# Minibinder mutations against a DUF2384 domain-containing protein

The target was a DUF2384 domain-containing protein from Spirosomataceae, possibly a single domain of it. Its binding site spanned helices and loops, mixing hydrophobic and charged side chains.

Target sequence: MTTQIIDVLGGQKAFKQPVDSFLSFIEITEKGFPIAVAQRVQKQLELSNKLFSQIMNLSESTFQRRIKNQSTLSAGESEKVVDLSRIIAKGLDVFENESDFRTWLNSPVLALGNKKPIDLLSYSIGREEIMNVLFRIEHGIFS

Starting 65-residue minibinder: PLPLGDLSIDMMAALRDNNEDAFRRLVRENPDSDVKEVFEQVAKVKPKKKVARFRKIMEEELAKK

Here is the predicted structure of the unmutated complex.
């Protein structure tokens, strides 16, 4: 899981520092990710600037300014990017391919109250429940 | 019978695992549920060949009524 998350974020090269343990991962998250890491996750999920900014709890103008300035994210913003990367990593593990996972993200899901998962990504509880659904699909109903 | 959300998750798990026996049980044990509607939502995110096989299984179980 940690290796899959790092791959989603762009691999070791994306951080220009070793990220080879959970402690080093926490350290880099607290320092803040480069904006390019966030943009990679945004592209992977095919999110608009508007929706991605909402997930990050930023205005669109602030997000665009961070891109222009090649800024470092806050620790809190970086943690949201980690949550998104965990969902991507698990989704790619659960579904046959990336296209099927994206179709699921954009389809009403009965286990999520018939909401589209992509519309729940702005909420911490929404991201948690998406992960719970993905784990249940992987492991069945009795876990 | 299972709530529709739980039925959906179990169908997705059965298809993911290619577990035909578990899928037959799900259909058989949920006779009053909208099994076909739930299956078609699940089918949107699964390979077409697998969907065709499991749809046939579903239709066989429903015909036993």
């Amino acid at each position: 899981m940690t290796t899959q998350i790092i791959d989603v974020l762009g691999g070791q090269k994306a951080f220009k520092q070793p990220v080879d343990s959970f402690l080093s991962f926490i350290e880099i998250t607290e320092k803040g990710f480069p904006i390019a890491v966030a943009q990679r996750v945004q592209k992977q999920l095919e999110l608009s600037n508007k929706l991605f900014s909402q997930i990050m709890n930023l205005s669109e103008s602030t997000f665009q300014r961070r891109i222009k300035n090649q800024s470092t994210l806050s620790a809190g913003e970086s943690e949201k990017v980690v949550d998104l990367s965990r969902i991507i990593a698990k989704g790619l593990d659960v579904f046959e391919n990336e296209s099927d996972f994206r179709t699921w993200l954009n389809s009403p899901v009965l286990a999520l109250g018939n909401k589209k998962p992509i519309d729940l990504l702005s909420y911490s509880i929404g991201r948690e429940e998406i992960m719970n659904v993905l784990f249940r699909i992987e492991h069945g109903i009795f876990s | 019978p299972l709530p529709l959300g739980d039925l959906s998750i179990d169908m997705m798990a059965a298809l993911r695992d290619n577990n035909e026996d578990a899928f037959r049980r799900l259909v058989r044990e949920n006779p009053d549920s909208d099994v076909k509607e739930v299956f078609e939502q699940v089918a949107k995110v699964k390979p077409k060949k697998k969907v065709a096989r499991f749809r046939k299984i579903m239709e066989e179980e429903l015909a036993k009524k």

Initially, I9, M12 and A13 in binder helix 1 met target I137, while V45 in helix 3 lay against target F95, T103 and W104. Binder D6 and K50 formed salt bridges with target R136 and E96, respectively.

All structures were modeled, so every binding effect is a prediction rather than a measurement. Each variant was built on and compared with the template, the best design at that point.

## K46M

Binder loop residue K46 grazed target D100. With K46M applied, predicted binding was greatly reduced. M46 brushed target F95 and D100, but the binder shifted, and its S8, V38 and Q41 all left target L110, which may explain the loss.

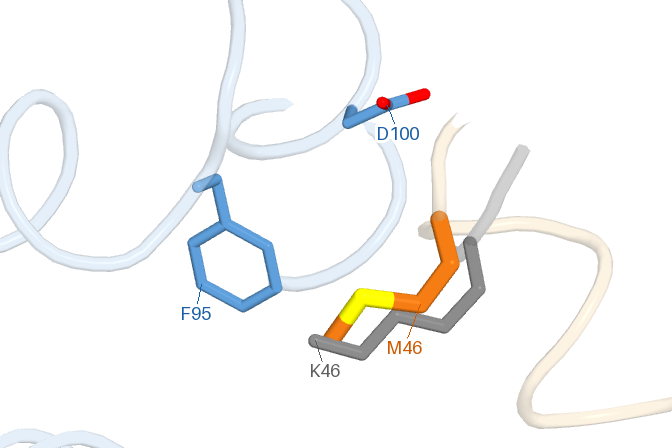
K46M near target F95 and D100, with the old side chain gray, the new one orange and target residues blue. The close-ups each come from a single predicted structure, whose polar contacts are dashed; the text goes by what most predictions agree on, which may be fewer bonds.

## Q41F

Q41, in binder helix 3, rested on target L110. The Q41F form was predicted to perform far worse than the template. It could not be placed reliably on the target, perhaps because a rigid ring fit poorly beside the L110 loop.

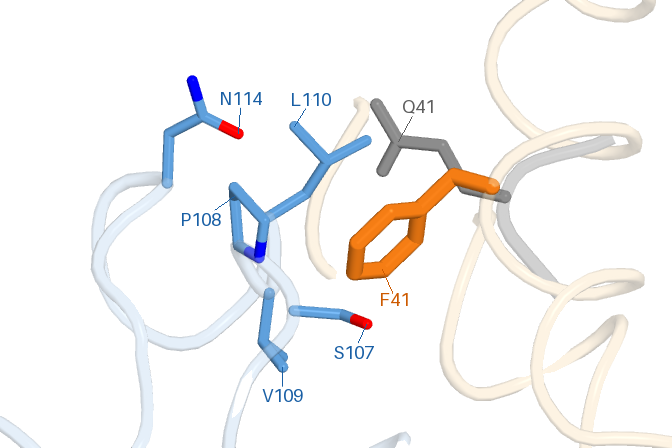
Q41F beside target P108, V109 and L110.

## D17A

D17, in binder helix 1, had no consistent target contact. The D17A variant lost much of its predicted affinity. No dependable binding mode emerged, a result the contacts did not explain.

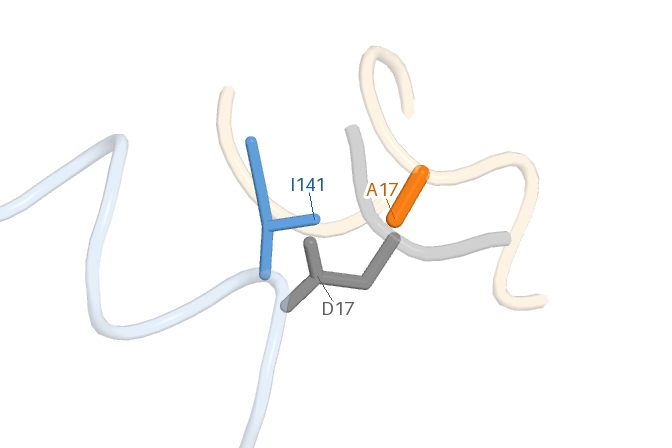
D17A with target I141.

## E20D

E20, in binder helix 2, also lacked a stable target contact. With E20D applied, modeled binding was enhanced, and this became the template. The shorter D20 found no partner either, and binder D10 lost its contact with target I141. Neither observation accounted for the gain.

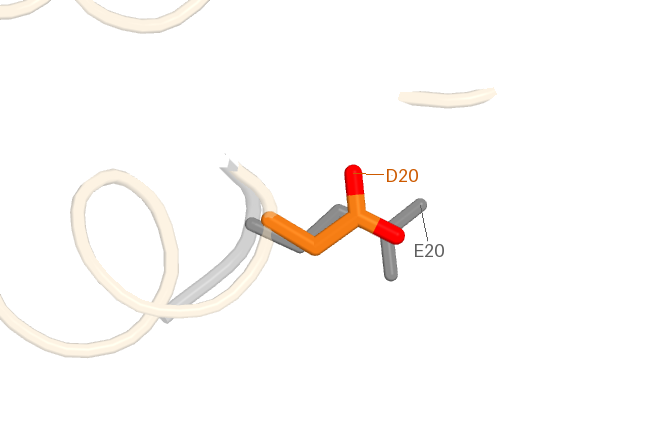
E20D, with no target residue close enough to show.

## K44P

K44, in binder helix 3, lightly touched target T103. The K44P form performed far worse than the template in the models. P44 made no lasting target contact, although binder M12 and R16 gained contacts with target W104 and I137, respectively, and binder Q41 hydrogen-bonded to the target P108 backbone. Proline lacks a backbone amide hydrogen, so disruption of helix 3 may have outweighed these additions.

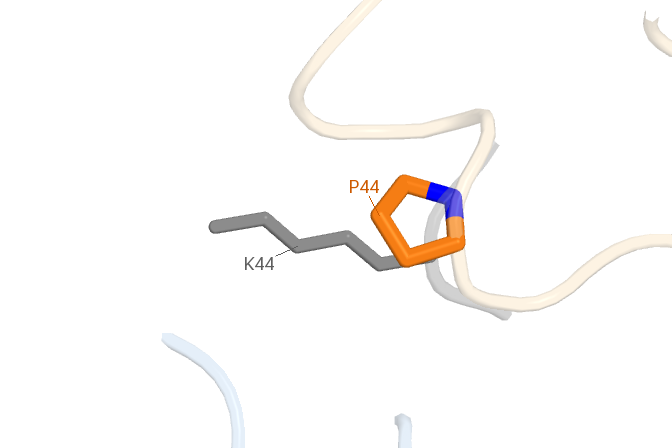
K44P, with no target residue in range.

## M11L

M11, in binder helix 1, did not steadily engage the target. The M11L variant suffered a large drop in computed affinity. Its placement was uncertain; branched leucine possibly disturbed the binder's own packing.

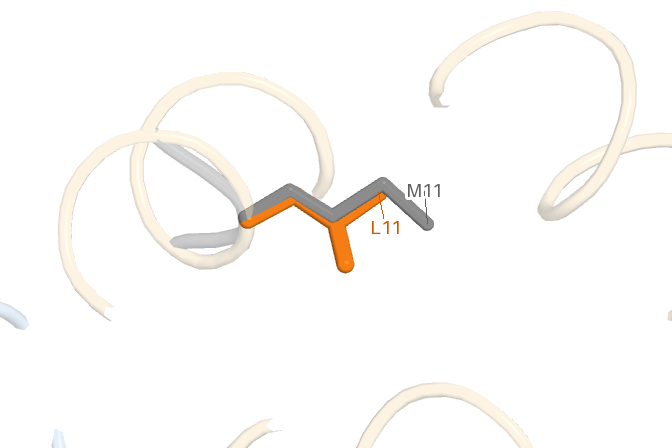
M11L, overlaid on the template's pose.

## V45L

Binder V45 nestled against target F95, T103 and W104. With V45L applied, binding was expected to be much weaker. Modeling gave no trustworthy arrangement, suggesting that this largely aromatic patch had little room for a longer side chain.

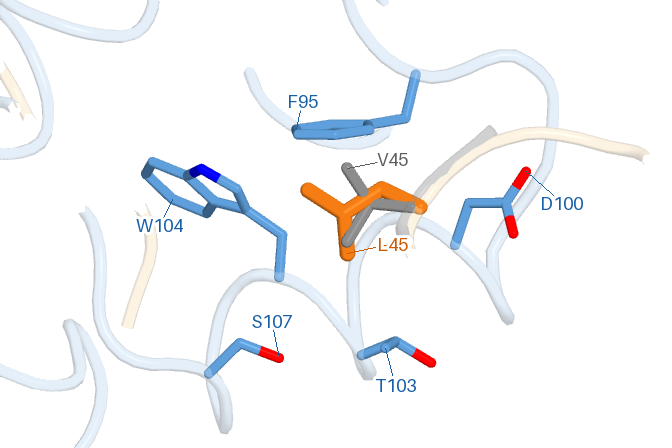
V45L, overlaid on the template's pose, with target F95, T103 and W104.

## L15I

L15, in binder helix 1, had no regular target partner. The L15I form was computed to fare far worse than the template. No convincing complex resulted. Isoleucine branches closer to the backbone, which might have strained the helix or its packing.

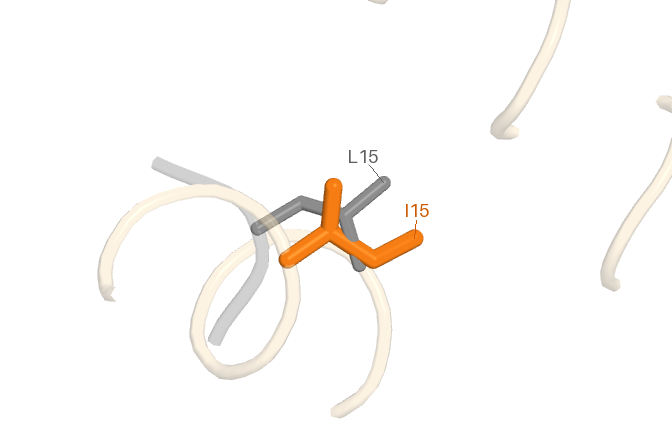
L15I, with no target residue near enough to draw.

## A13L

A13, in binder helix 1, sat against target I137. The A13L variant lost predicted affinity heavily. Its position on the target was unresolved, plausibly because leucine was too bulky where the helix approached closely.

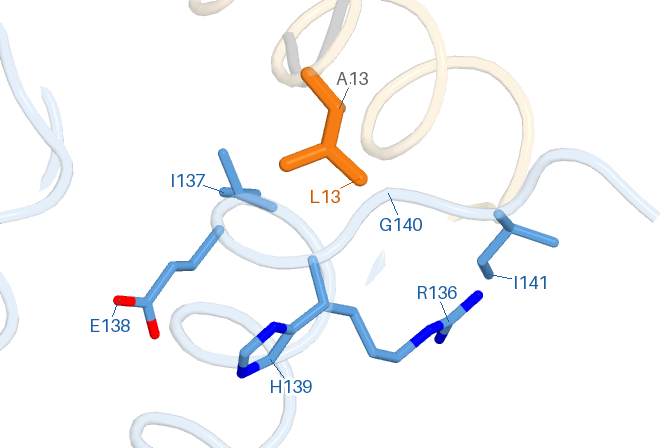
A13L, overlaid on the template's pose, with target I137, G140 and I141.

## D10F

D10, in binder helix 1, had lacked a steady target contact since E20D. With D10F applied, predicted binding was enhanced, making D10F/E20D the template. F10 lay against target F142, while binder L4 replaced binder V38 on target L110. Trading a carboxylate for an uncharged side chain probably suited the nonpolar surface of F142.

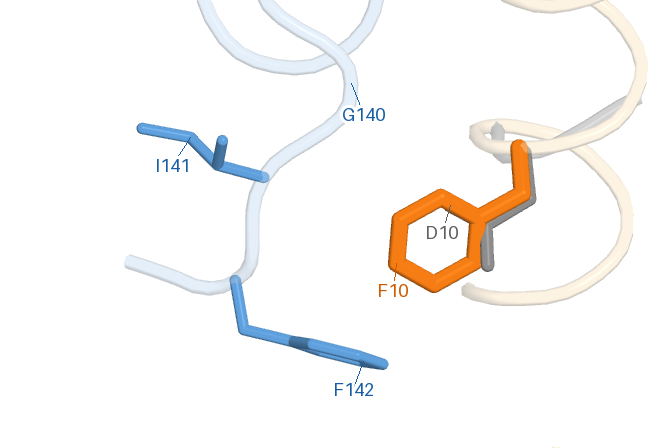
D10F beside target G140, I141 and F142.

## V45T

Binder V45 still contacted target F95, T103 and W104. The V45T form was predicted to fall far below the template. T45 kept T103 and W104 but lost F95, the binder shifted, and its L4 left target L110. Threonine resembles valine in shape, so its hydroxyl was the likely liability.

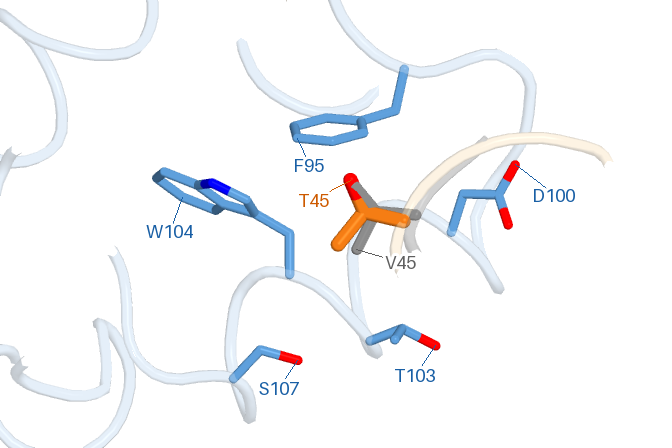
V45T with target F95, T103 and W104.

## F10T

Binder F10 leaned on target F142. The F10T variant roughly kept its predicted affinity, and the template retained F10. T10 also reached F142, suggesting that an aromatic ring was unnecessary.

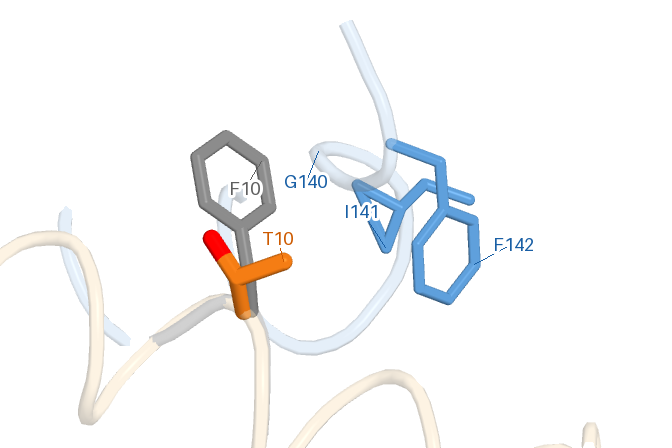
F10T beside target G140, I141 and F142.

## V45S

Binder V45 presented a nonpolar surface to target F95, T103 and W104. With V45S applied, modeled binding was sharply reduced. The binder adopted a different pose, with S45 hydrogen-bonding to target N97 and D100. These bonds apparently could not replace valine's hydrophobic fit.

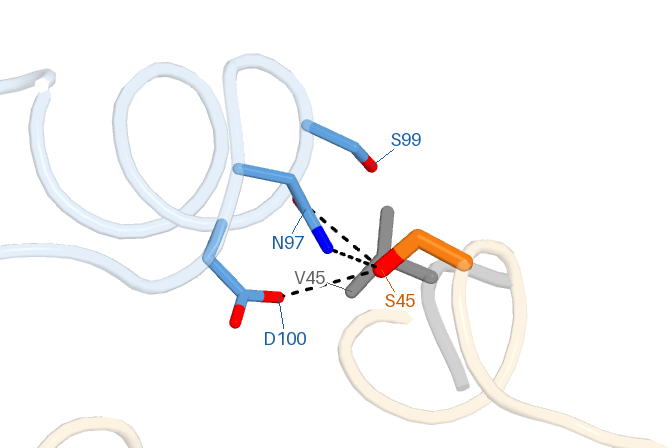
V45S with target N97, S99 and D100, the template overlaid on the new pose.

## P47R

Binder loop residue P47 rested against target E96. The P47R form performed far worse than the template in the prediction. R47 only skimmed target E96, N97 and D100. Binder M12 and V38 gained target W104 and L110, respectively, but binder L4, F10 and V45 lost target L110, F142 and F95. Proline's rigidity may have mattered more than a complementary charge.

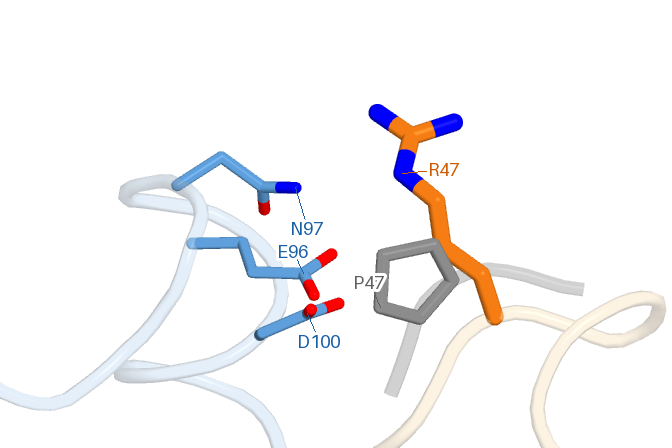
P47R near target E96, N97 and D100.

## F10L

Binder F10 had target F142 as its partner. The F10L variant held about the same computed affinity, leaving the template unchanged. L10 touched target G140 and F142. With phenylalanine, threonine and leucine faring alike, the earlier gain may have come mainly from removing aspartate.

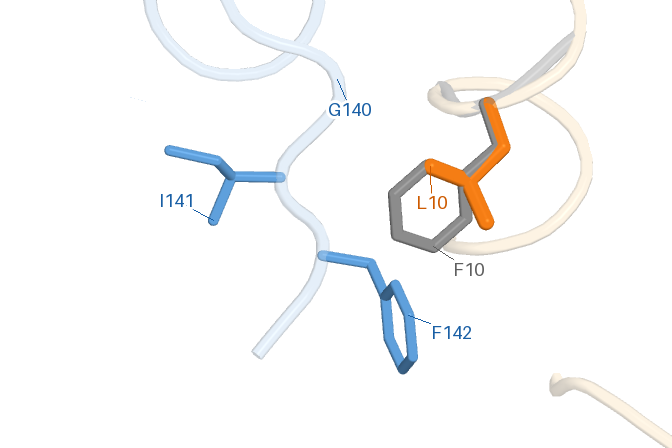
F10L beside target G140, I141 and F142.

## S8E

S8, in binder helix 1, contacted target L110. With S8E applied, predicted binding was enhanced, and S8E/D10F/E20D became the template. E8 lay along target V109 and L110 and hydrogen-bonded to the backbone of L110 and A111. Glutamate's longer reach probably let it engage the loop's amide groups, outweighing the contacts that binder F10 lost with target F142 and binder Q41 with target L110.

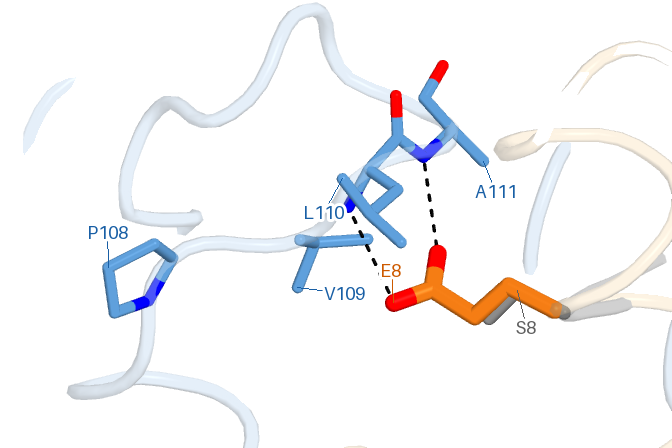
S8E with target P108, V109, L110 and A111.

## E8F

Binder E8 held the target's V109–A111 loop through packing and backbone hydrogen bonds. The E8F form was expected to perform far worse than the template. F8 retained only the packing against target L110, so losing the hydrogen bonds was the likely cause.

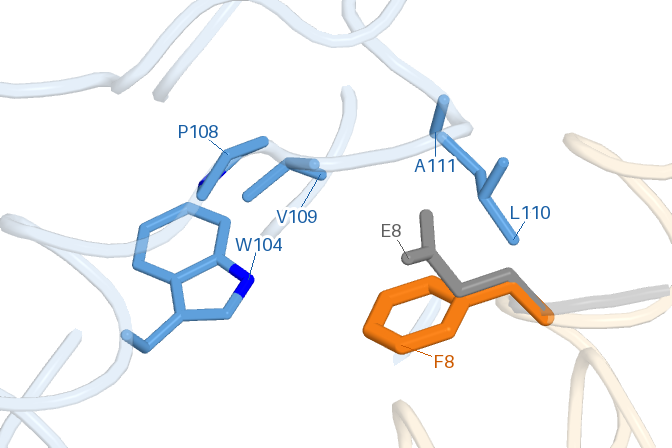
E8F with target W104, V109, L110 and A111.

## The final design and what the target favored

The best design was S8E/D10F/E20D, which had a confidently modeled interface and was predicted to bind far better than the start.

Final sequence: PLPLGDLEIFMMAALRDNNDDAFRRLVRENPDSDVKEVFEQVAKVKPKKKVARFRKIMEEELAKK

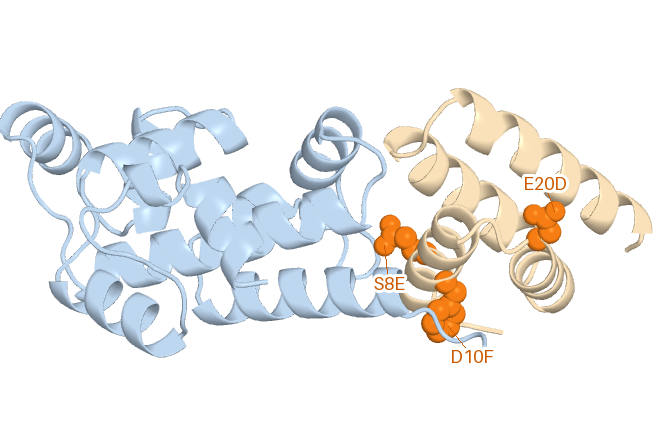
The final complex, with the target pale blue, the binder pale orange and the S8E/D10F/E20D side chains as orange spheres.

Its nonpolar interface rested on binder I9, M12 and A13 around target I137, and binder V45 against target F95, T103 and W104. Polar support came from binder E8 and R16, bonded to the target backbone at L110–A111 and D93–V94, and from the salt bridges of binder D6 and K50 with target R136 and E96.

On the binder, the predictions favored a long hydrogen-bond acceptor at position 8, an uncharged residue at 10, a small side chain at 13 and, for unclear reasons, aspartate at 20. At 45 they preferred compact, nonpolar valine to larger or more polar replacements. They disfavored phenylalanine at 8 or 41, proline at 44, the loop mutations K46M and P47R, and the helix 1 mutations M11L, L15I and D17A, even though those last positions had no steady contact with the target.